# A nanobody against a HicA family toxin

The target, a HicA family toxin from a type II toxin-antitoxin system of Actinomycetes: MPVLVMAPLTSATMGEQWPSLRGRRMRAILERLCGDPVRREGSHCTFRSPKTGELFTFAYHDNREIRGHMVRRILVVDVGLKTEEARREAR

The starting nanobody: QVQLQESGGGLVQAGGSLRVSCAASGRDADLVVMAWFRQAPGKEREFLAAMAFVEFKYYGDSVRGRFTISRDYAKNSVDLQLDGLRPEDTAVYYCAAQGRYKNPQEEKEYDYWGQGTQVTVSS

Predicted structure:
Amino acid sequence: MPVLVMAPLTSATMGEQWPSLRGRRMRAILERLCGDPVRREGSHCTFRSPKTGELFTFAYHDNREIRGHMVRRILVVDVGLKTEEARREAR
Amino acid sequence: QVQLQESGGGLVQAGGSLRVSCAASGRDADLVVMAWFRQAPGKEREFLAAMAFVEFKYYGDSVRGRFTISRDYAKNSVDLQLDGLRPEDTAVYYCAAQGRYKNPQEEKEYDYWGQGTQVTVSS
């Protein structure tokens, strides 16, 4: 019987496995993975997704802390990393 | 400082296969893009393939379908499988890398280079 010790890990811990990051940390990660922003407007930086070539905007100062689910979404959806790659970058 | 070391070059008959490998070492060897170029005598260096993330592989037109790039992120290495080799594939094969994402096809955008490994394809 596979021990889904996983039962405690299936719903309650998935979102909490992603750390919150300060905006400065997130910007540094994006600059490494996507290169220099194509545009800066106040607290907003626009990057080009390596996966799709499409632009996405990151608001550096909107929230001093970026919650874990948003960190995951930016890295997986906007940048285009696989989940395990994104987790490694967010650590 | 990052250092790149290629291996796996050699002599192979036309139609044959060869695998070249590149290992990255050194302080801050957290590389975003790893790539392969080649240079035959008297010719300009030519882009072959690059890999940024698991789903982002780029291939030069002349080698598309014959060469396959792969990375081992745990070993911080990149391989290029060379299949269907022809005498015109004879060249020094260079590993290159970027610490920050840039245009992966542009030679001038690479910060780190290996010393190269010779591949010779005989008729």

The site on the target combines helical residues (E31 to C34, V79, E85, R88, E89) with loops (G35, D36, P50, K51, G80 to K82). At the start, the nanobody's CDR1 meets target R32, its CDR2 lies across target P50, K51 and L81, and its CDR3 reaches target E31 to D36. Numbering is sequential along each chain, and every mutation is in the nanobody.

All structures and binding effects here are computed, and only experiments could confirm them.

## F56V

Is F56V, in CDR2, favourable or unfavourable for binding? Favourable, the prediction says. The phenylalanine rests against target P50 and K51, while valine keeps only K51. The lost contact does not explain the gain, though a smaller side chain may sit more easily against this loop. F56V is carried forward.

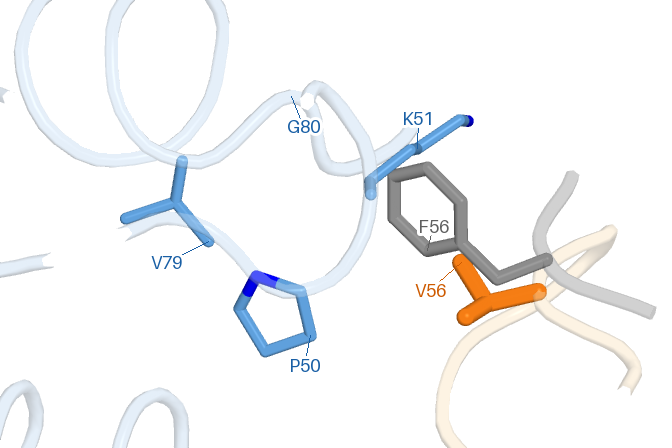
F56V beside target P50 and K51, with the old side chain gray, the new one orange and target residues blue. In every panel, a dashed line is a polar contact in that particular model; some don't hold up in repeat predictions, and the text doesn't count them.

## F53L, E55G and V56L

Does the nanobody bind better with F53L, E55G and V56L in CDR2? No, it is predicted to bind far worse. Position 53 moves from target L33 to L81, and L56 only grazes target P50 and K51. Glycine gives up the salt bridge from E55 to target K82, a plausible cost that this variant cannot separate from the others.

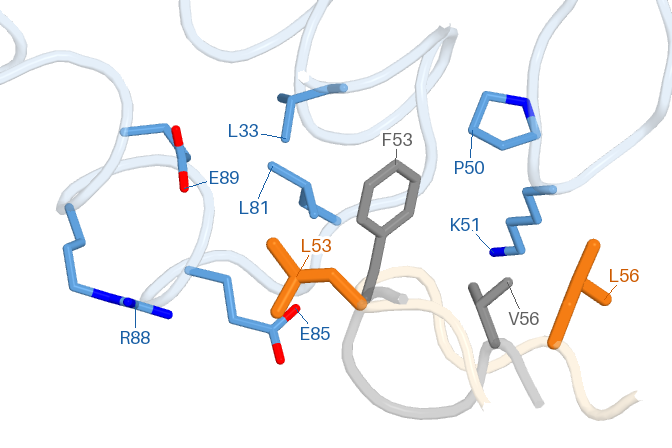
F53L and V56L with target L33, P50, K51 and L81.

## Y101D

If Y101D is made in CDR3, does binding suffer? Yes, severely, according to the prediction. The tyrosine lies against target L33, C34 and P50, and its backbone hydrogen-bonds to that of target R32. With aspartate, no reliable binding arrangement emerges, probably because a short, charged side chain suits this nonpolar patch poorly.

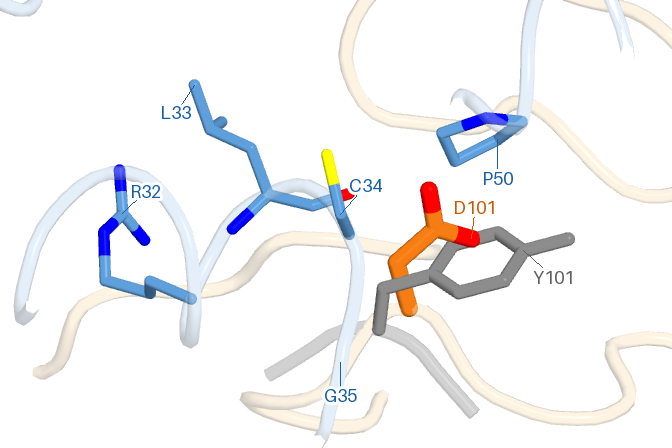
Y101D laid onto the earlier design's pose, near target R32, L33, C34 and P50.

## Y101F

What is the call on Y101F: keep, cut or indifferent? Indifferent, since predicted binding is about flat. Phenylalanine preserves both the backbone bond to target R32 and the packing against L33, C34 and P50, so the hydroxyl appears dispensable. The best design so far retains tyrosine.

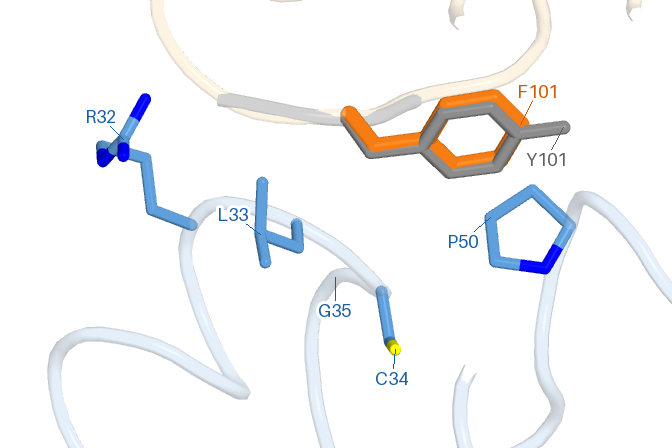
Y101F with target R32, L33, C34 and P50.

## D30E, F53W and V54N

Do D30E, F53W and V54N make a better binder than the best design so far? No, a poorer one is predicted. W53 spreads from target L33 onto P50, V79 and L81, and N54 hydrogen-bonds to the backbone of target P50. In CDR1, however, position 30 loses its bonds to target R32 and brings a negative charge near target E89. That repulsion may contribute, but no mutation is isolated.

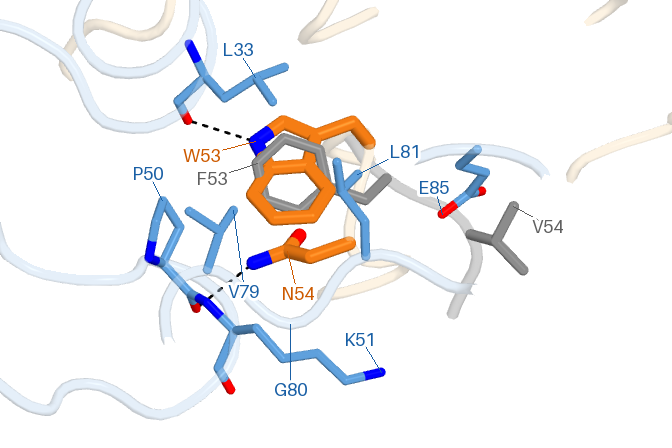
F53W and V54N with target L33, P50, K51, V79 and L81.

## V54E

Does V54E reduce binding? No, predicted binding holds about level. Valine only brushes target K51 and E85 here. Glutamate gains a salt bridge to target K82 and a backbone hydrogen bond to target E85, but also approaches E85's negative charge. Attraction and repulsion may cancel, and valine stays.

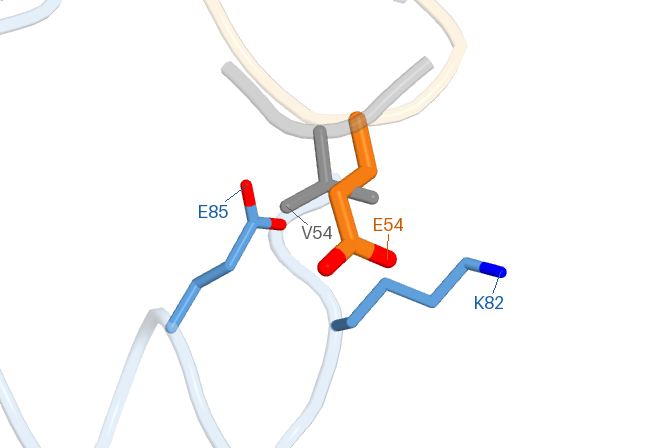
V54E with target K82 and E85.

## V54T

Is V54T favourable or unfavourable? Strongly unfavourable, as modelled. Threonine settles against target K51 and G80 in place of valine's light contact with K51 and E85, and nanobody V32 loses its packing against target R32. The binder seems to shift, though the contacts hardly explain so large a drop.

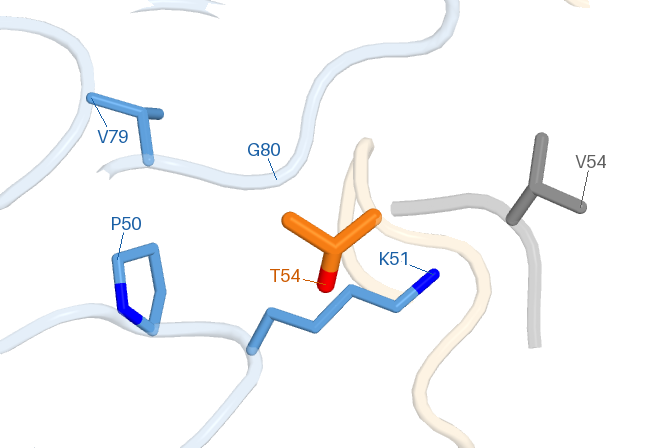
V54T near target K51 and G80, with the old binder laid onto the new pose.

## V32I, V56L and Y58L

Does binding improve with V32I in CDR1 plus V56L and Y58L in CDR2? No, it is expected to worsen. I32 meets target R32 as valine does, L56 adds target P50 to its K51 contact, and position 58 loses its faint touch on P50. Nanobody R100 also leaves target E31. These modest changes point to no single cause.

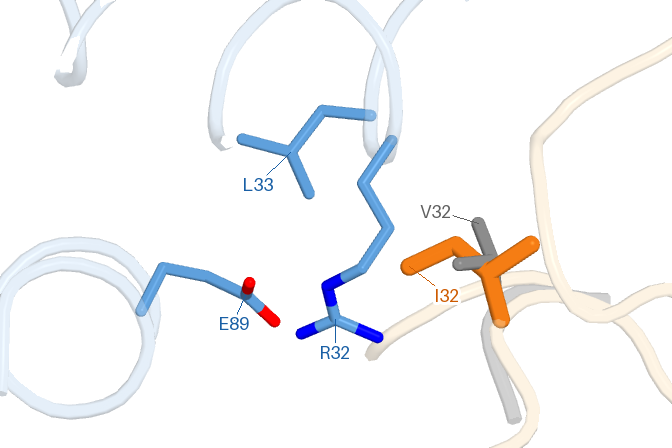
V32I with target R32, L33 and E89.

## L31Q

Would binding suffer with L31Q in CDR1? Yes, the computed loss is large. The leucine only skims target R32, yet with glutamine the complex has no dependable pose. So light a contact cannot account for this, and the leucine may instead help shape its own loop.

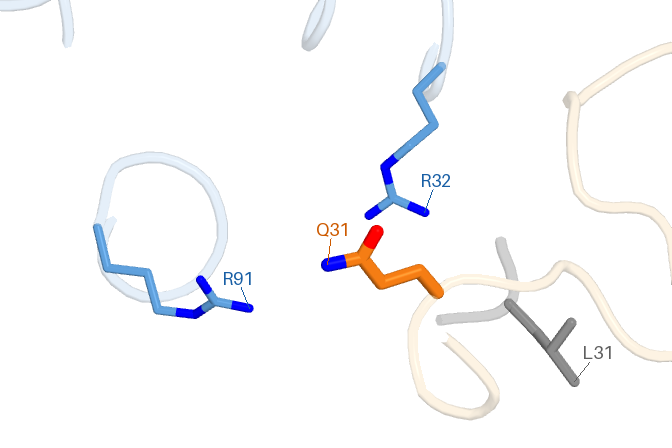
L31Q laid onto the earlier design's pose, near target R32.

## V32E

Should we keep V32E, cut it or be indifferent? Cut it, because predicted binding falls sharply. Nanobody V32 lies against target R32, so an acid might seem a natural partner, but the variant finds no convincing placement. The position probably needs compact nonpolar packing more than an opposite charge.

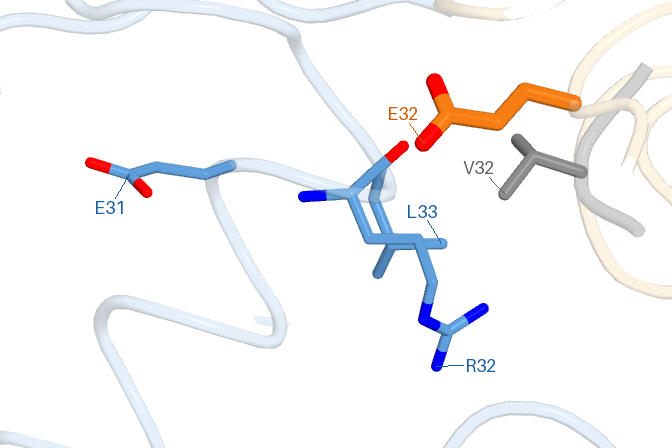
V32E with target E31, R32 and L33.

## D30R

Is the D30R version a better binder than the best design so far? Yes, it is predicted to be. Aspartate forms a salt bridge with target R32, whereas arginine forms one with target E89, despite sitting near R32's positive charge. Nanobody Y58 also gains a hydrogen bond to the backbone of target P50. A long, positive side chain seems to suit the acidic helix, and D30R is carried forward.

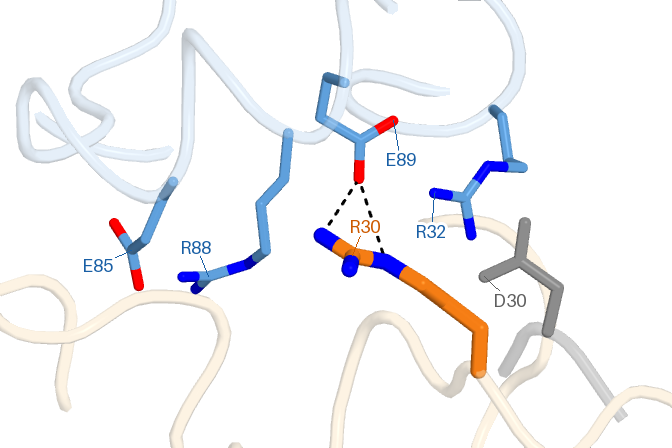
D30R with target R32, E85, R88 and E89.

## A52L, F53I and Y101L

Do A52L, F53I and Y101L together reduce binding? No, they increase it in the prediction. L52 just reaches target P50, and I53 keeps only L81 from phenylalanine's broad contact with the target. L101 lets go of target P50 but holds L33, C34 and the backbone bond to R32.

Meanwhile, nanobody V54 moves from target K82 and E85 to P50 and K51, making a backbone hydrogen bond to K51. Replacing the rings may let CDR2 settle differently, though no single mutation can take the credit. All three are carried forward.

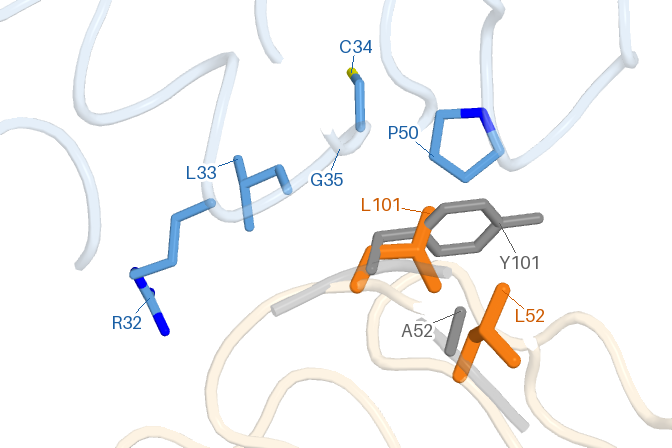
Y101L and A52L with target R32, L33, C34 and P50.

## V32T, L52F and R100L

Are V32T, L52F and R100L, one in each CDR, favourable or unfavourable? Very unfavourable, by computation. No trustworthy pose remains. The mutations make the side chain against target R32 and L33 more polar, add bulk near target P50 and remove R100's salt bridge to target D36. Any of these could matter.

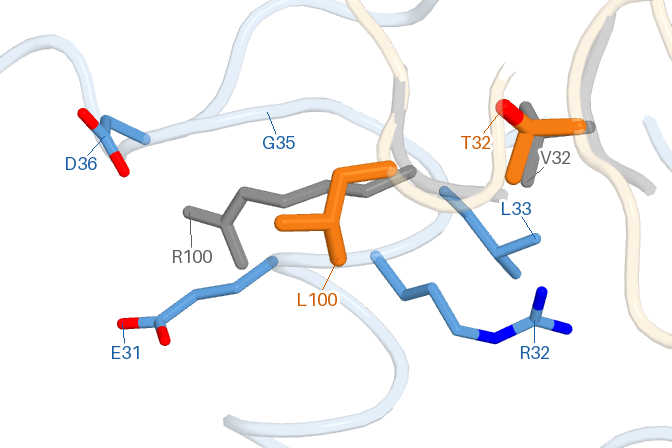
R100L and V32T laid onto the earlier design's pose, near target R32, L33 and D36.

## I53L

Does the nanobody bind better with I53L? No, predicted binding is about the same. Isoleucine rests on target L81, while leucine makes glancing contact with target L33, L81, E85 and E89. The position seems to accept either shape, and isoleucine stays.

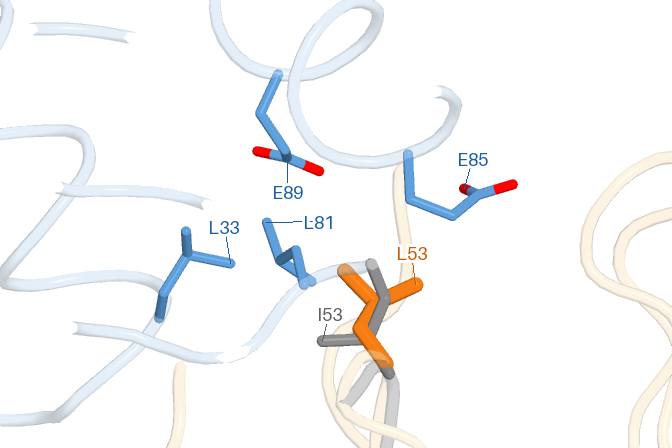
I53L with target L33, L81, E85 and E89.

## V32T, I53L and L101W

If V32T, I53L and L101W are combined, does binding suffer? Yes, heavily, in the model. T32 exchanges packing against target R32 and L33 for a hydrogen bond to R32. W101 keeps target C34 and the backbone bond to R32 but also loses L33. L53 again makes only light contacts, and since it looks neutral alone, the lost packing on target L33 is the likelier cause.

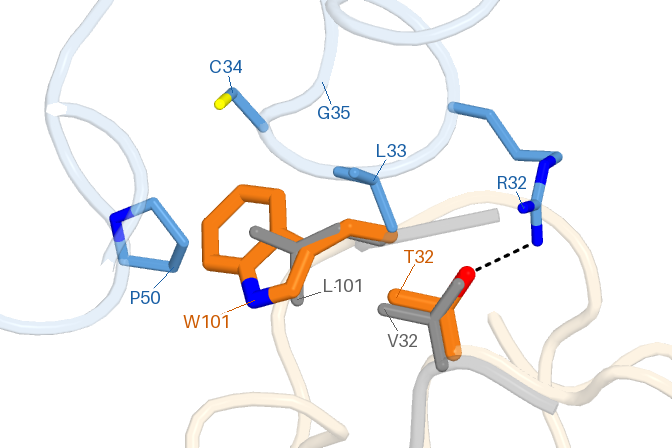
L101W and V32T with target R32, L33 and C34.

## V32Y

Is V32Y one to keep, cut or shrug at? Cut, as predicted binding is much worse. Tyrosine still meets target R32 and L33, and adds hydrogen bonds to target R32 and E89. But nanobody R30 and G99 lose their backbone hydrogen bonds to target R32, and framework Y73 leaves target E85. The ring apparently makes its contacts at its neighbours' expense.

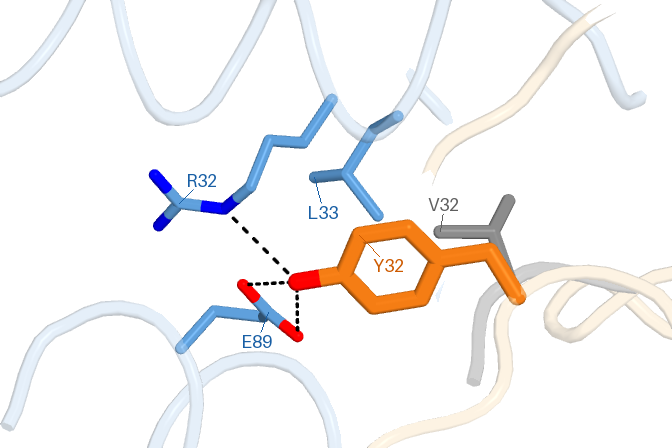
V32Y with target R32, L33 and E89.

## V56T

Does V56T give a better binder than the best design so far? No, the two are predicted to be on par. Threonine trades valine's packing against target K51 for a hydrogen bond to the backbone of target P50, and nanobody E55 gains a salt bridge to K51. The exchange looks even, so valine stays.

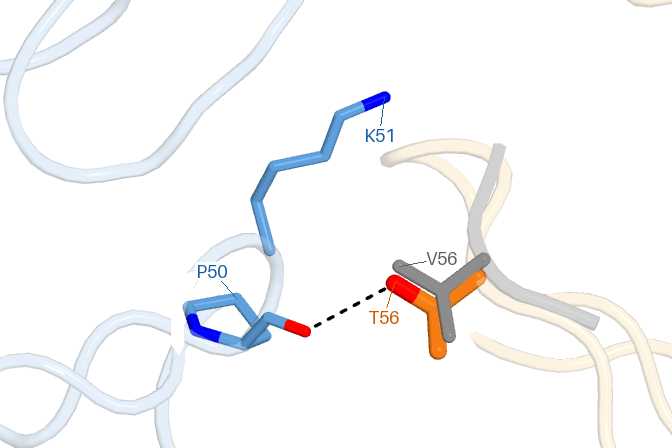
V56T with target P50 and K51.

## V54F

Does V54F reduce binding? Yes, the predicted reduction is large. Valine now nestles among target P50, K51, V79, G80 and L81. Phenylalanine reaches target L33 but loses G80 and the backbone hydrogen bond to K51. Nanobody V32, I53 and E55 also lose packing, which suggests that the ring is too bulky for this hollow.

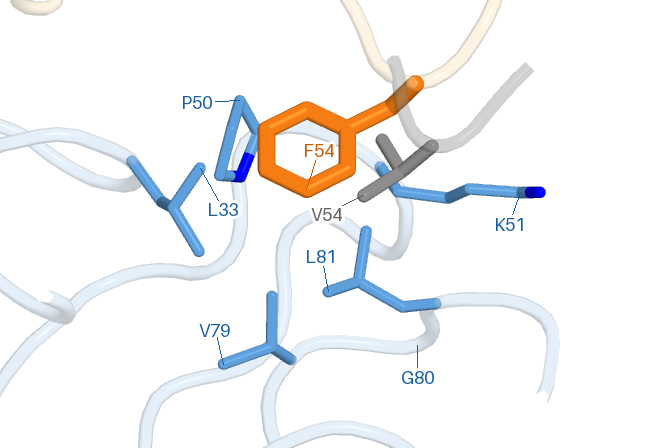
V54F with target L33, P50, K51, V79, G80 and L81.

## L52F, V54L and R100S

Is the combination of L52F, V54L and R100S favourable or unfavourable? Strongly unfavourable, as computed. F52 sits more firmly on target P50, but L54, like phenylalanine there, loses target G80 and the backbone bond to K51. S100 still touches target R32 but lacks the salt bridge to D36. Crowding and the missing charge may both contribute.

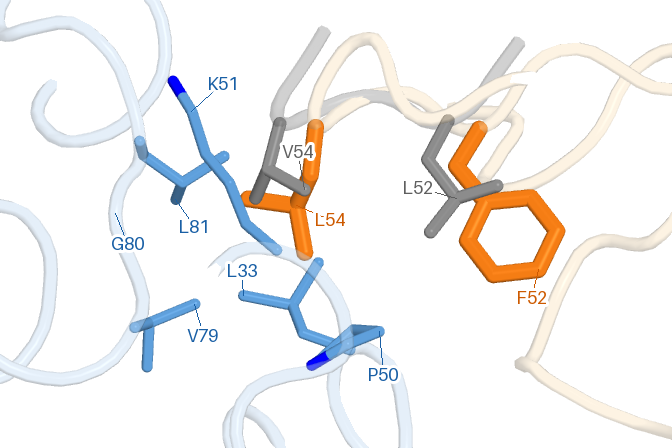
V54L and L52F with target P50, K51, V79, G80 and L81.

## The final design

The best design overall carries D30R, A52L, F53I, F56V and Y101L: QVQLQESGGGLVQAGGSLRVSCAASGRDARLVVMAWFRQAPGKEREFLAAMLIVEVKYYGDSVRGRFTISRDYAKNSVDLQLDGLRPEDTAVYYCAAQGRLKNPQEEKEYDYWGQGTQVTVSS

It is predicted to bind far better than the starting nanobody, and its interface is modelled with confidence.

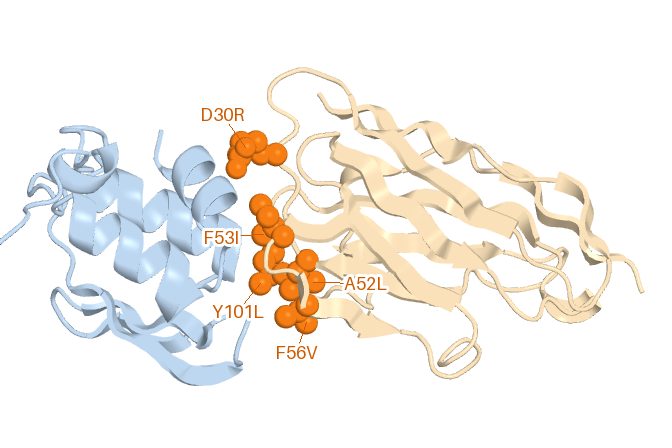
The whole final complex, with the target pale blue, the binder pale orange and side chains that differ from the start as orange spheres.

## What this target wants from a binder

Around target R32, L33 and C34, the predictions favor nonpolar packing supported by backbone hydrogen bonds from nanobody positions 30, 99 and 101. Position 32 does best as valine, and position 31 prefers leucine to glutamine. Position 101 accommodates tyrosine, phenylalanine or, alongside other mutations, leucine.

Against target P50, K51 and V79 to L81, they favor modestly sized side chains on CDR2: isoleucine or leucine at 53, valine at 54, and valine or threonine at 56. Glutamate at 54 looks neutral in an earlier design.

At the edges, they favor charges that complement the target: arginine at 30 for target E85 and E89, glutamate at 55 for target K82, and arginine at 100 for target D36. The last two are only ever replaced together with other residues, so their importance is less certain.

The predictions argue against aspartate at 101, glutamate or tyrosine at 32, and threonine or phenylalanine at 54. They also warn against adding contacts that cost neighbouring residues their packing or backbone hydrogen bonds.